Side-chain swaps in a minibinder against a Dabb family protein

This site on a Dabb family protein from Cytophagaceae mixes aromatic and aliphatic side chains with amides and charged groups. A binder has to cover the greasy parts while giving any polar group it buries a substitute for water. The candidate here is a helical minibinder of 73 residues. All structures and binding outcomes below are computed, not measured.

Target sequence: MLSPISHTAVLKFKPAVSEQEKLEFFKALKNLESISGVQKLEISKQISTKNHFEYFFSMIFDTQEIYDAYSNHSLHNEFVQTYWIPLVEDFMEIDTIKI

Starting binder: SEYILTKQEVRDMFHISLKIYHRIKSIIVEAKEESTDEKEKAKYEQMLKDLEAAYKAIYNELQEKMAEAIKNQ

Co-folded model of the target and the binder:
């Protein structure tokens, strides 16, 4: 049995992004929970000064096939085009399985 | 049409295209921040807009390739 995949990202917004734009971003990110197979969506703000990222999110997928279907889902593509690409200055994605 | 990418090949292309986008973006951002000329800064801002549009087009194409790979894998 393969381990579930944890999909994690940390991000920093572009300097000119307003608080209202951030609220709309996180509302749209939250809506990704409606995509089949998305589990345990967590959205968090960084409180550490050890790096420049401002926010964190994670979700879990039971299989690579489910993750691939999520990545290709129209809601995900709309989120990436409408919110991610225009508003995010820098990010790092880390996909893991439990040890 | 005679060659359909595998899911793994498409995932690799997503990763590579993203790395290239961020590298080019960081170069332009640094050049813009070092500039003291407003006309020059405006040129860099236009370059960032053009880069973003180009990356959106690549992202869409890779999404089409992934859909194709899913159907054939």

At the start, the binder's first helix sets Arg11 against target Asp68, and Leu18 and His22 against target Phe91. Its second helix runs past target Ile85, Gln81, Asn77 and Asn72. Each mutant is made from, and compared with, the current lead, meaning the best design so far.

From what the model says, K25N likely has no effect on binding. Binder Lys25 lies against target Glu89 and hydrogen bonds to the backbone of Val88 and Glu89, whereas the shorter asparagine keeps no lasting contact. Those bonds may be worth little, or new packing elsewhere on target Pro86 and Asp68 may compensate. The starting design remains the current lead.

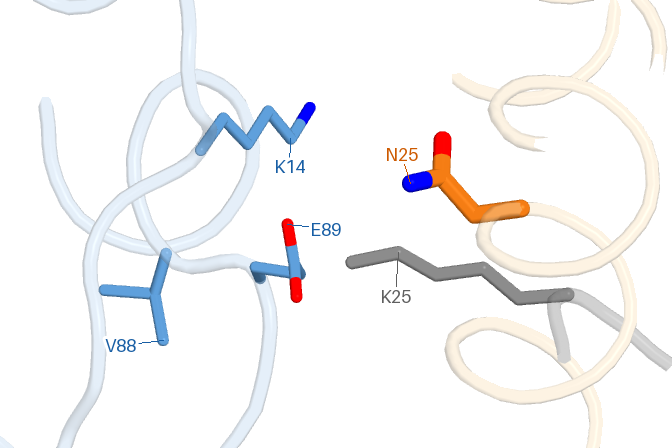
K25N, with the old side chain in gray, the new one in orange, and target Lys14, Val88 and Glu89 in blue. Throughout, dashed lines are the polar contacts of just the one model drawn; the description keeps to bonds found in a majority of the models.

Once Q63M is introduced, the design becomes a weaker binder in the prediction. Gln63, on the binder's second helix, hydrogen bonds to target Asn77 and the backbone of Ser71. Methionine has similar reach but no amide, a plausible cause, although the mutant cannot be placed reliably enough to check. Gln63 stays.

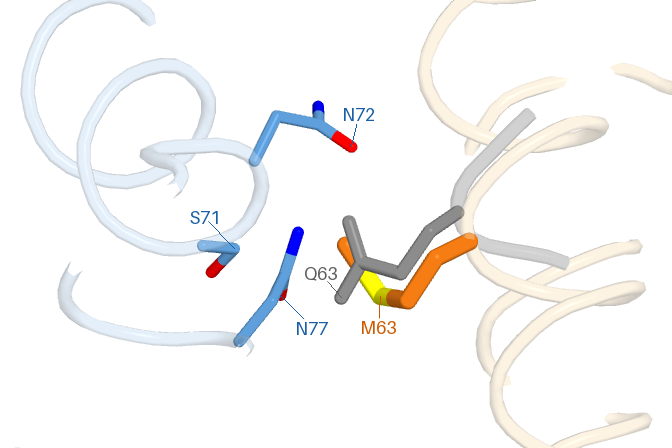
Q63M beside target Ser71, Asn72 and Asn77.

K25R is predicted to strengthen binding to the target. In place of the lysine's backbone hydrogen bonds, arginine forms a salt bridge with target Glu89 and rests against target Lys14, despite their like charges. Its broad guanidinium group may fit this spot better, though the contacts do not establish which interaction matters. This mutant becomes the current lead.

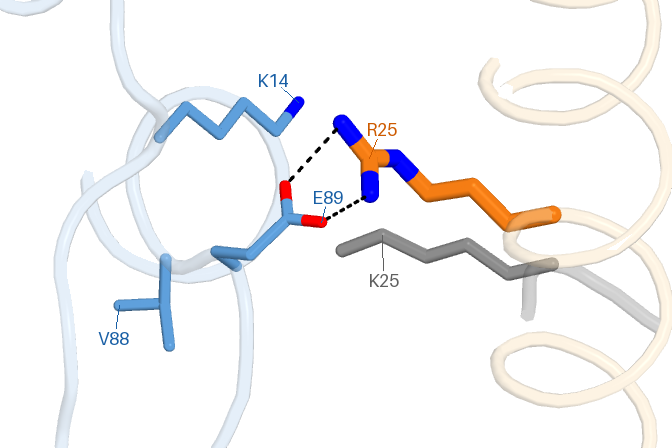
K25R with target Lys14, Val88 and Glu89.

I70T seems to hurt modelled binding. Near the end of the second helix, binder Ile70 leans on target Asp68 and Asn72, and the smaller threonine holds on to neither. Even polar residues offer surface to pack against, and losing it probably outweighs a new contact between binder Tyr59 and target Gln81. The swap is dropped.

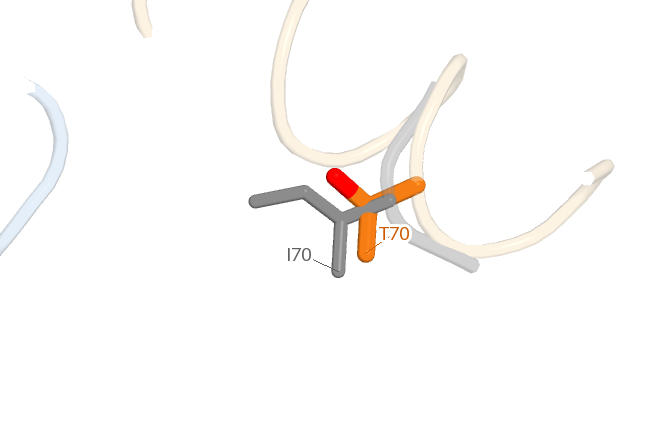
I70T, with the old binder laid onto the new pose and no target residue near enough to draw.

In the computed complex, K7L is an affinity-enhancing change. Lys7, early in the binder's first helix, only grazes target Glu65 and Asp68, while leucine settles against Asp68. Binder Met66 also reaches Asp68, and binder Gln63 gains hydrogen bonds to target Asn72. Close packing here seems more useful than a loosely placed opposite charge. K7L joins K25R in the current lead.

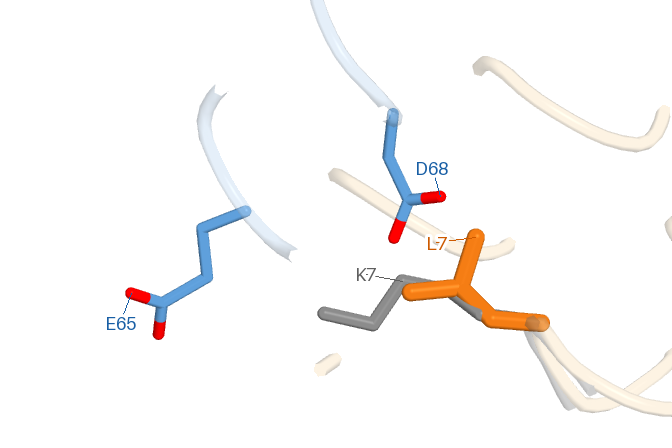
K7L near target Glu65 and Asp68.

With Q63T, predicted binding goes down. Threonine still touches target Asn77 but loses the glutamine's hydrogen bonds to Ser71 and Asn72, and binder Ile70 comes off Asn72. Being polar is apparently not enough when the side chain is too short to reach its partners. The current lead keeps glutamine.

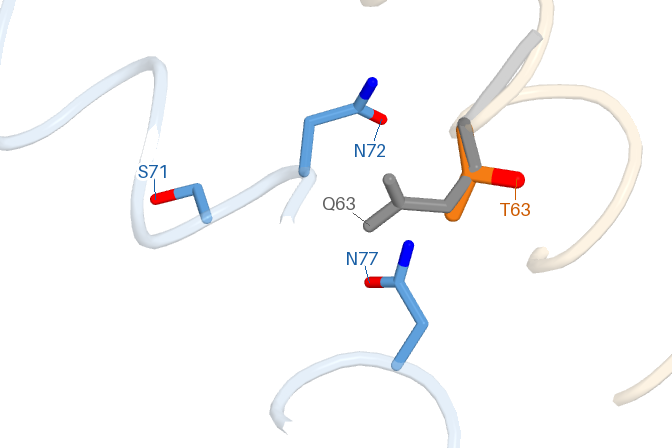
Q63T with target Ser71, Asn72 and Asn77.

According to the model, R11P likely diminishes binding greatly. Binder Arg11 forms a salt bridge with target Asp68 and lies against Gln64, while the mutant has no trustworthy placement. Proline removes the charge and lacks the backbone NH that a helix needs, so either lost pairing or a distorted first helix could be responsible. Arg11 is retained.

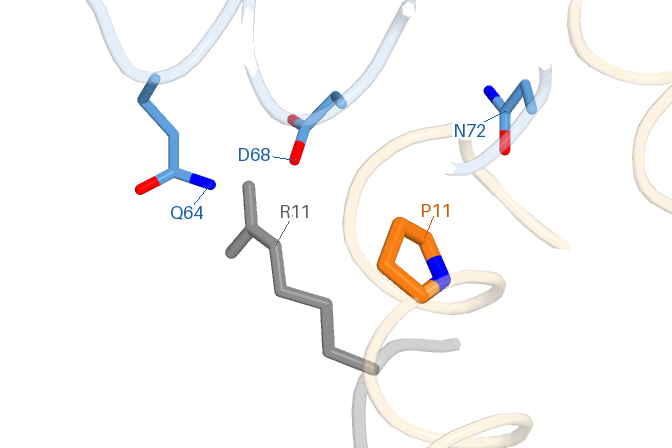
R11P near target Gln64, Asp68 and Asn72.

Once A67L is introduced, the design is expected to be a much weaker binder. Ala67, on the binder's second helix, just brushes target Asn72. Leucine makes fuller contact, but binder Gln63 loses its hydrogen bonds to that same asparagine. The extra bulk may disturb a close fit, so added contact need not be a benefit. Alanine stays.

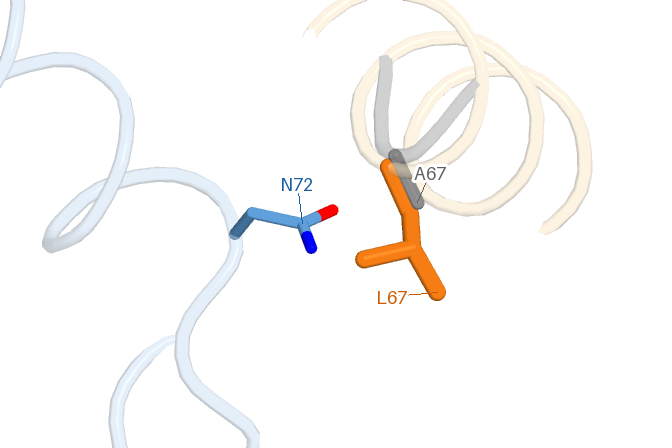
A67L beside target Asn72.

R25V leaves predicted binding to the target about unchanged. Valine gives up the salt bridge but still sits against target Glu89, and it removes a positive charge from beside target Lys14. Binder Tyr21 and His22 gain hydrogen bonds to the target's Ile85 backbone and Trp84, respectively, while binder Lys56 and Gln63 lose theirs to Gln81 and Asn72. These shifts may cancel, and the salt bridge looks dispensable. The current lead keeps Arg25.

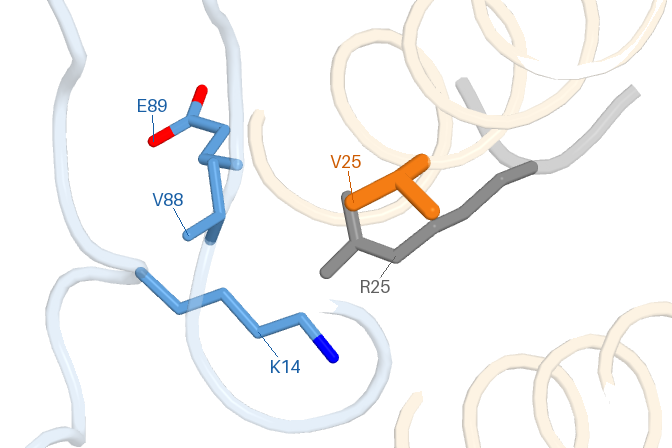
R25V with target Lys14, Val88 and Glu89.

I70T, now made in a lead that carries Leu7, seems to hurt computed binding badly. Isoleucine's packing against target Asp68 and Asn72 dwindles to a glancing touch on Asn72. Binder Met66 also leaves Asp68, and binder Gln63 loses its bonds to Asn72. Although binder His22 gains a bond to the target's Glu89 backbone, this end of the helix again appears to need the larger hydrophobic residue. Ile70 stays.

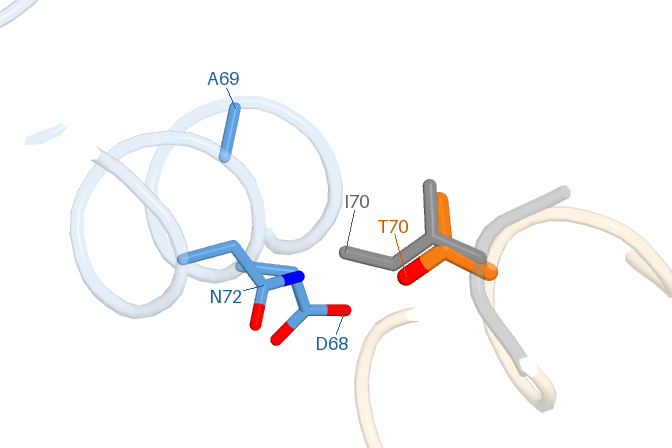
I70T near target Asp68, Ala69 and Asn72.

In the modelled complex, Q63M on the current lead is a strongly affinity-reducing change. This time the methionine can be placed, lying against target Ser71, Asn72 and Asn77 with none of the glutamine's hydrogen bonds. Covering polar groups without satisfying them is probably costly, and a new bond from binder His22 to the target's Glu89 backbone does not make up for it. The mutant is set aside.

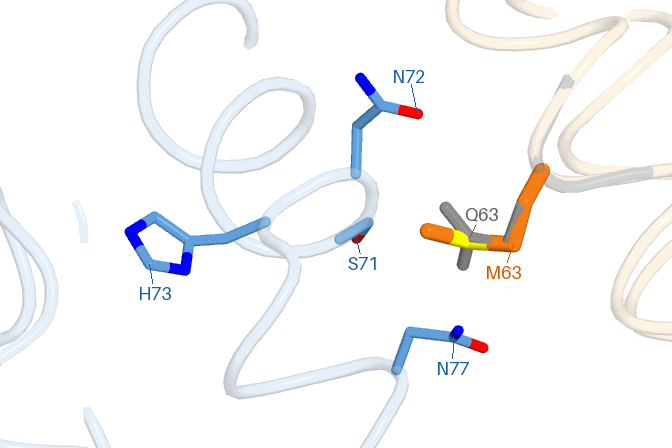
Q63M among target Ser71, Asn72, His73 and Asn77.

With E38P/Y59F/N60Q, predicted binding falls sharply. Binder position 38 has no lasting target contact before or after, though proline could strain the second helix. Binder Phe59 keeps the tyrosine's packing against target Asn77 and Val80 and adds Gln81 and Ile85. Binder Gln60 only skims Gln81, to which Asn60 hydrogen bonds. Farther along, binder Gln63 loses its bonds to target Asn72, and Met66 its contact with target Asp68. No single swap can be blamed, and none is kept.

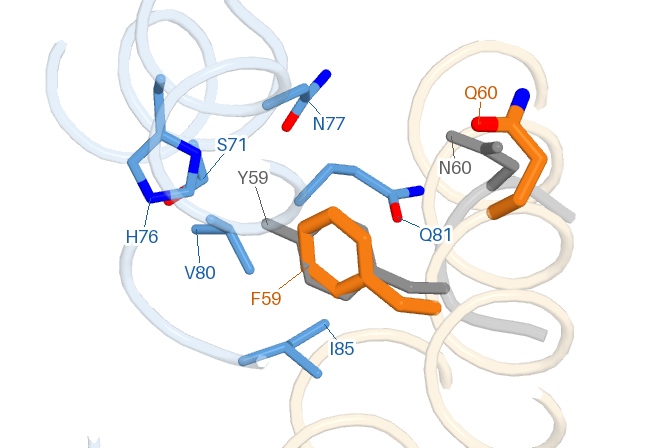
Y59F/N60Q with target residues including Asn77, Val80, Gln81 and Ile85.

From what the model says, A67E likely diminishes binding by a wide margin. Like alanine, glutamate hardly meets target Asn72, yet binder Gln63 loses its bonds to that residue and binder Lys56 its backbone bond to target Gln81. The contacts do not explain so large a drop. Since a greasy and a charged replacement both fare poorly, small size may be what counts, and Ala67 remains.

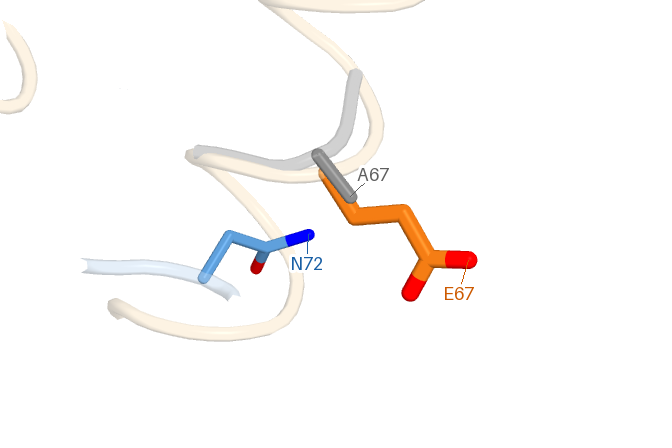
A67E beside target Asn72.

Once R11Y/M66T/A67T is introduced, the design becomes a far weaker binder by prediction. The swaps remove the arginine that pairs with target Asp68, shorten the methionine that covers target Asp68, Ser71 and Asn72, and enlarge the alanine beside Asn72. Any of these could do harm, but the model finds no dependable arrangement for the complex and their effects cannot be separated. The current lead stands.

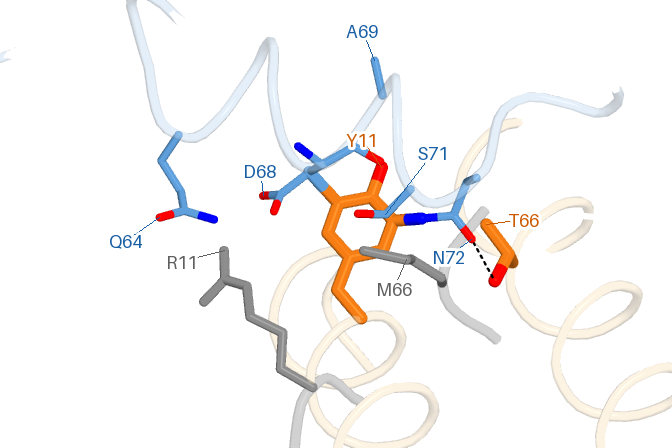
R11Y/M66T with target Gln64, Asp68, Ala69, Ser71 and Asn72.

L18F is computed to strengthen binding to the target. From the binder's first helix, both leucine and phenylalanine press against target Phe91, although binder His22 loses its own contact with that ring after the swap. A larger, aromatic side chain plausibly covers this hydrophobic patch more fully. Phe18 is carried into the current lead.

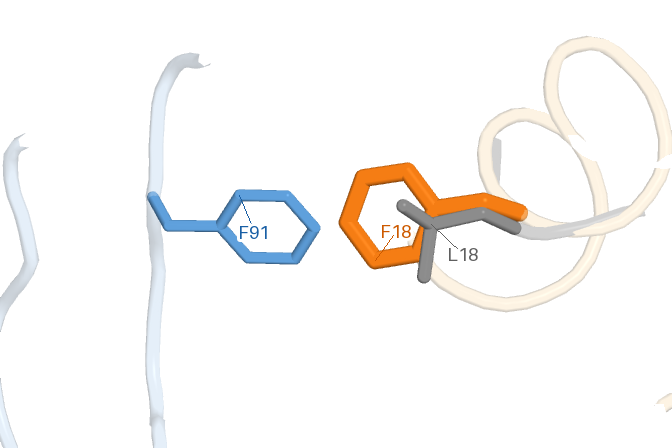
L18F beside target Phe91.

L7P/S26K/Y55M seems to help predicted binding. Binder Pro7 keeps the leucine's contact with target Asp68, Met55 keeps the tyrosine's contact with target Ile85, and binder position 26 stays without a steady partner. Binder Arg11 shifts from target Gln64 to lie against Tyr67, hydrogen bonding to it and to Ser71. Meanwhile binder Arg25 loses its salt bridge to target Glu89, and binder Glu52 leaves Ile85. Proline may be tolerated here because it is near the start of the helix, but no one swap can take the credit. All three enter the current lead.

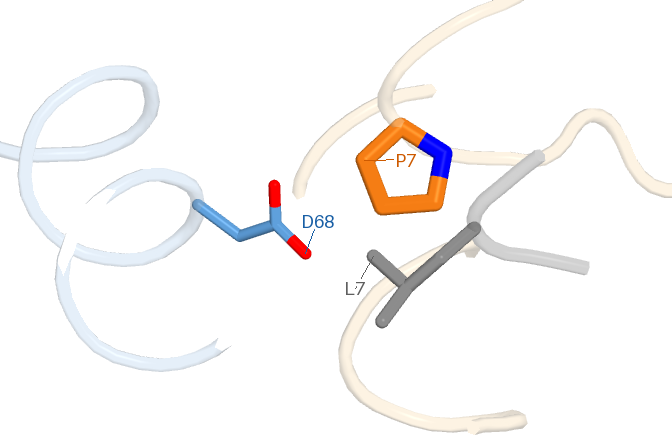
L7P beside target Asp68.

For the modelled complex, E52M is a strongly affinity-reducing change. Glu52, on the binder's second helix, rests on target Pro86, whereas methionine meets target Glu93 instead. Binder Arg11, Tyr21 and His22 lose hydrogen bonds to target Tyr67 and the backbones of Ile85 and Glu89, respectively. Such scattered losses suggest that the whole binder shifts on the site. Glu52 stays.

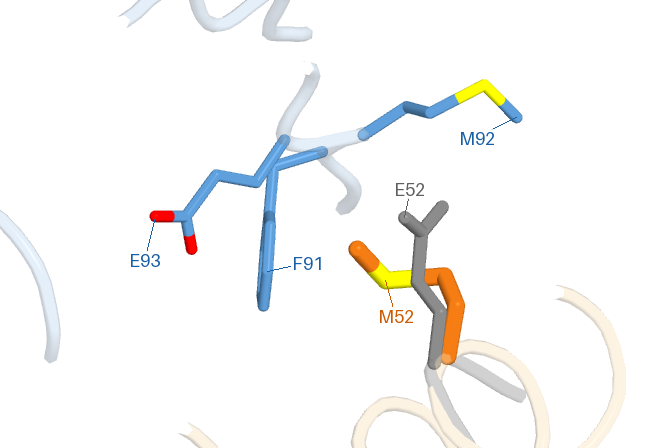
E52M, with the old binder laid onto the new pose, near target Phe91, Met92 and Glu93.

The best design overall differs from the start by K7P/L18F/K25R/S26K/Y55M. It is predicted to bind far better than the starting binder, and its interface is modelled with confidence.

Final binder: SEYILTPQEVRDMFHISFKIYHRIRKIIVEAKEESTDEKEKAKYEQMLKDLEAAMKAIYNELQEKMAEAIKNQ

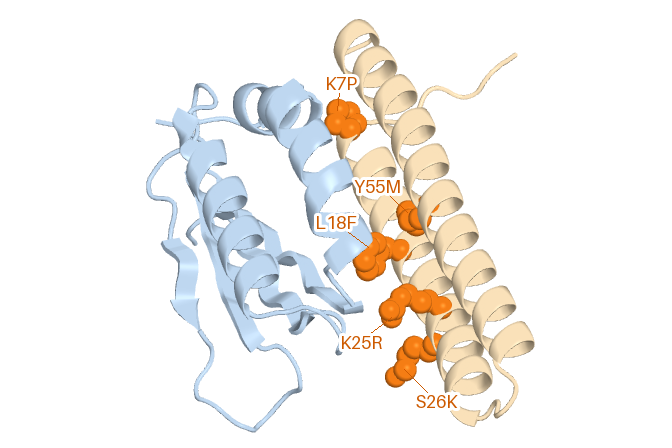
The whole final complex, with the target in pale blue, the binder in pale orange and the side chains that differ from the start as orange spheres.

The predictions favor hydrophobic cover for target Val80, Trp84, Ile85, Val88 and Phe91. Binder Phe14, Phe18, Met55 and Tyr59 supply it, though only at position 18 does a single swap show a preference, for phenylalanine over leucine. Around this patch, binder His15, Tyr21 and His22 hydrogen bond to the target backbone, and Lys56 and Asn60 engage target Gln81.

On the polar part of the site, the predictions favor a long amide at binder position 63, reaching target Ser71 and Asn77, and an arginine at 11, paired with target Asp68. They also favor isoleucine's bulk at 70, a small residue at 67, and an uncharged side chain at 7 that rests on Asp68. Binder position 25 is more forgiving, with arginine ahead of lysine and valine about level with arginine. The swaps to avoid, by these predictions, are proline at 11, methionine at 52, methionine or threonine at 63, bulkier residues at 67 and threonine at 70.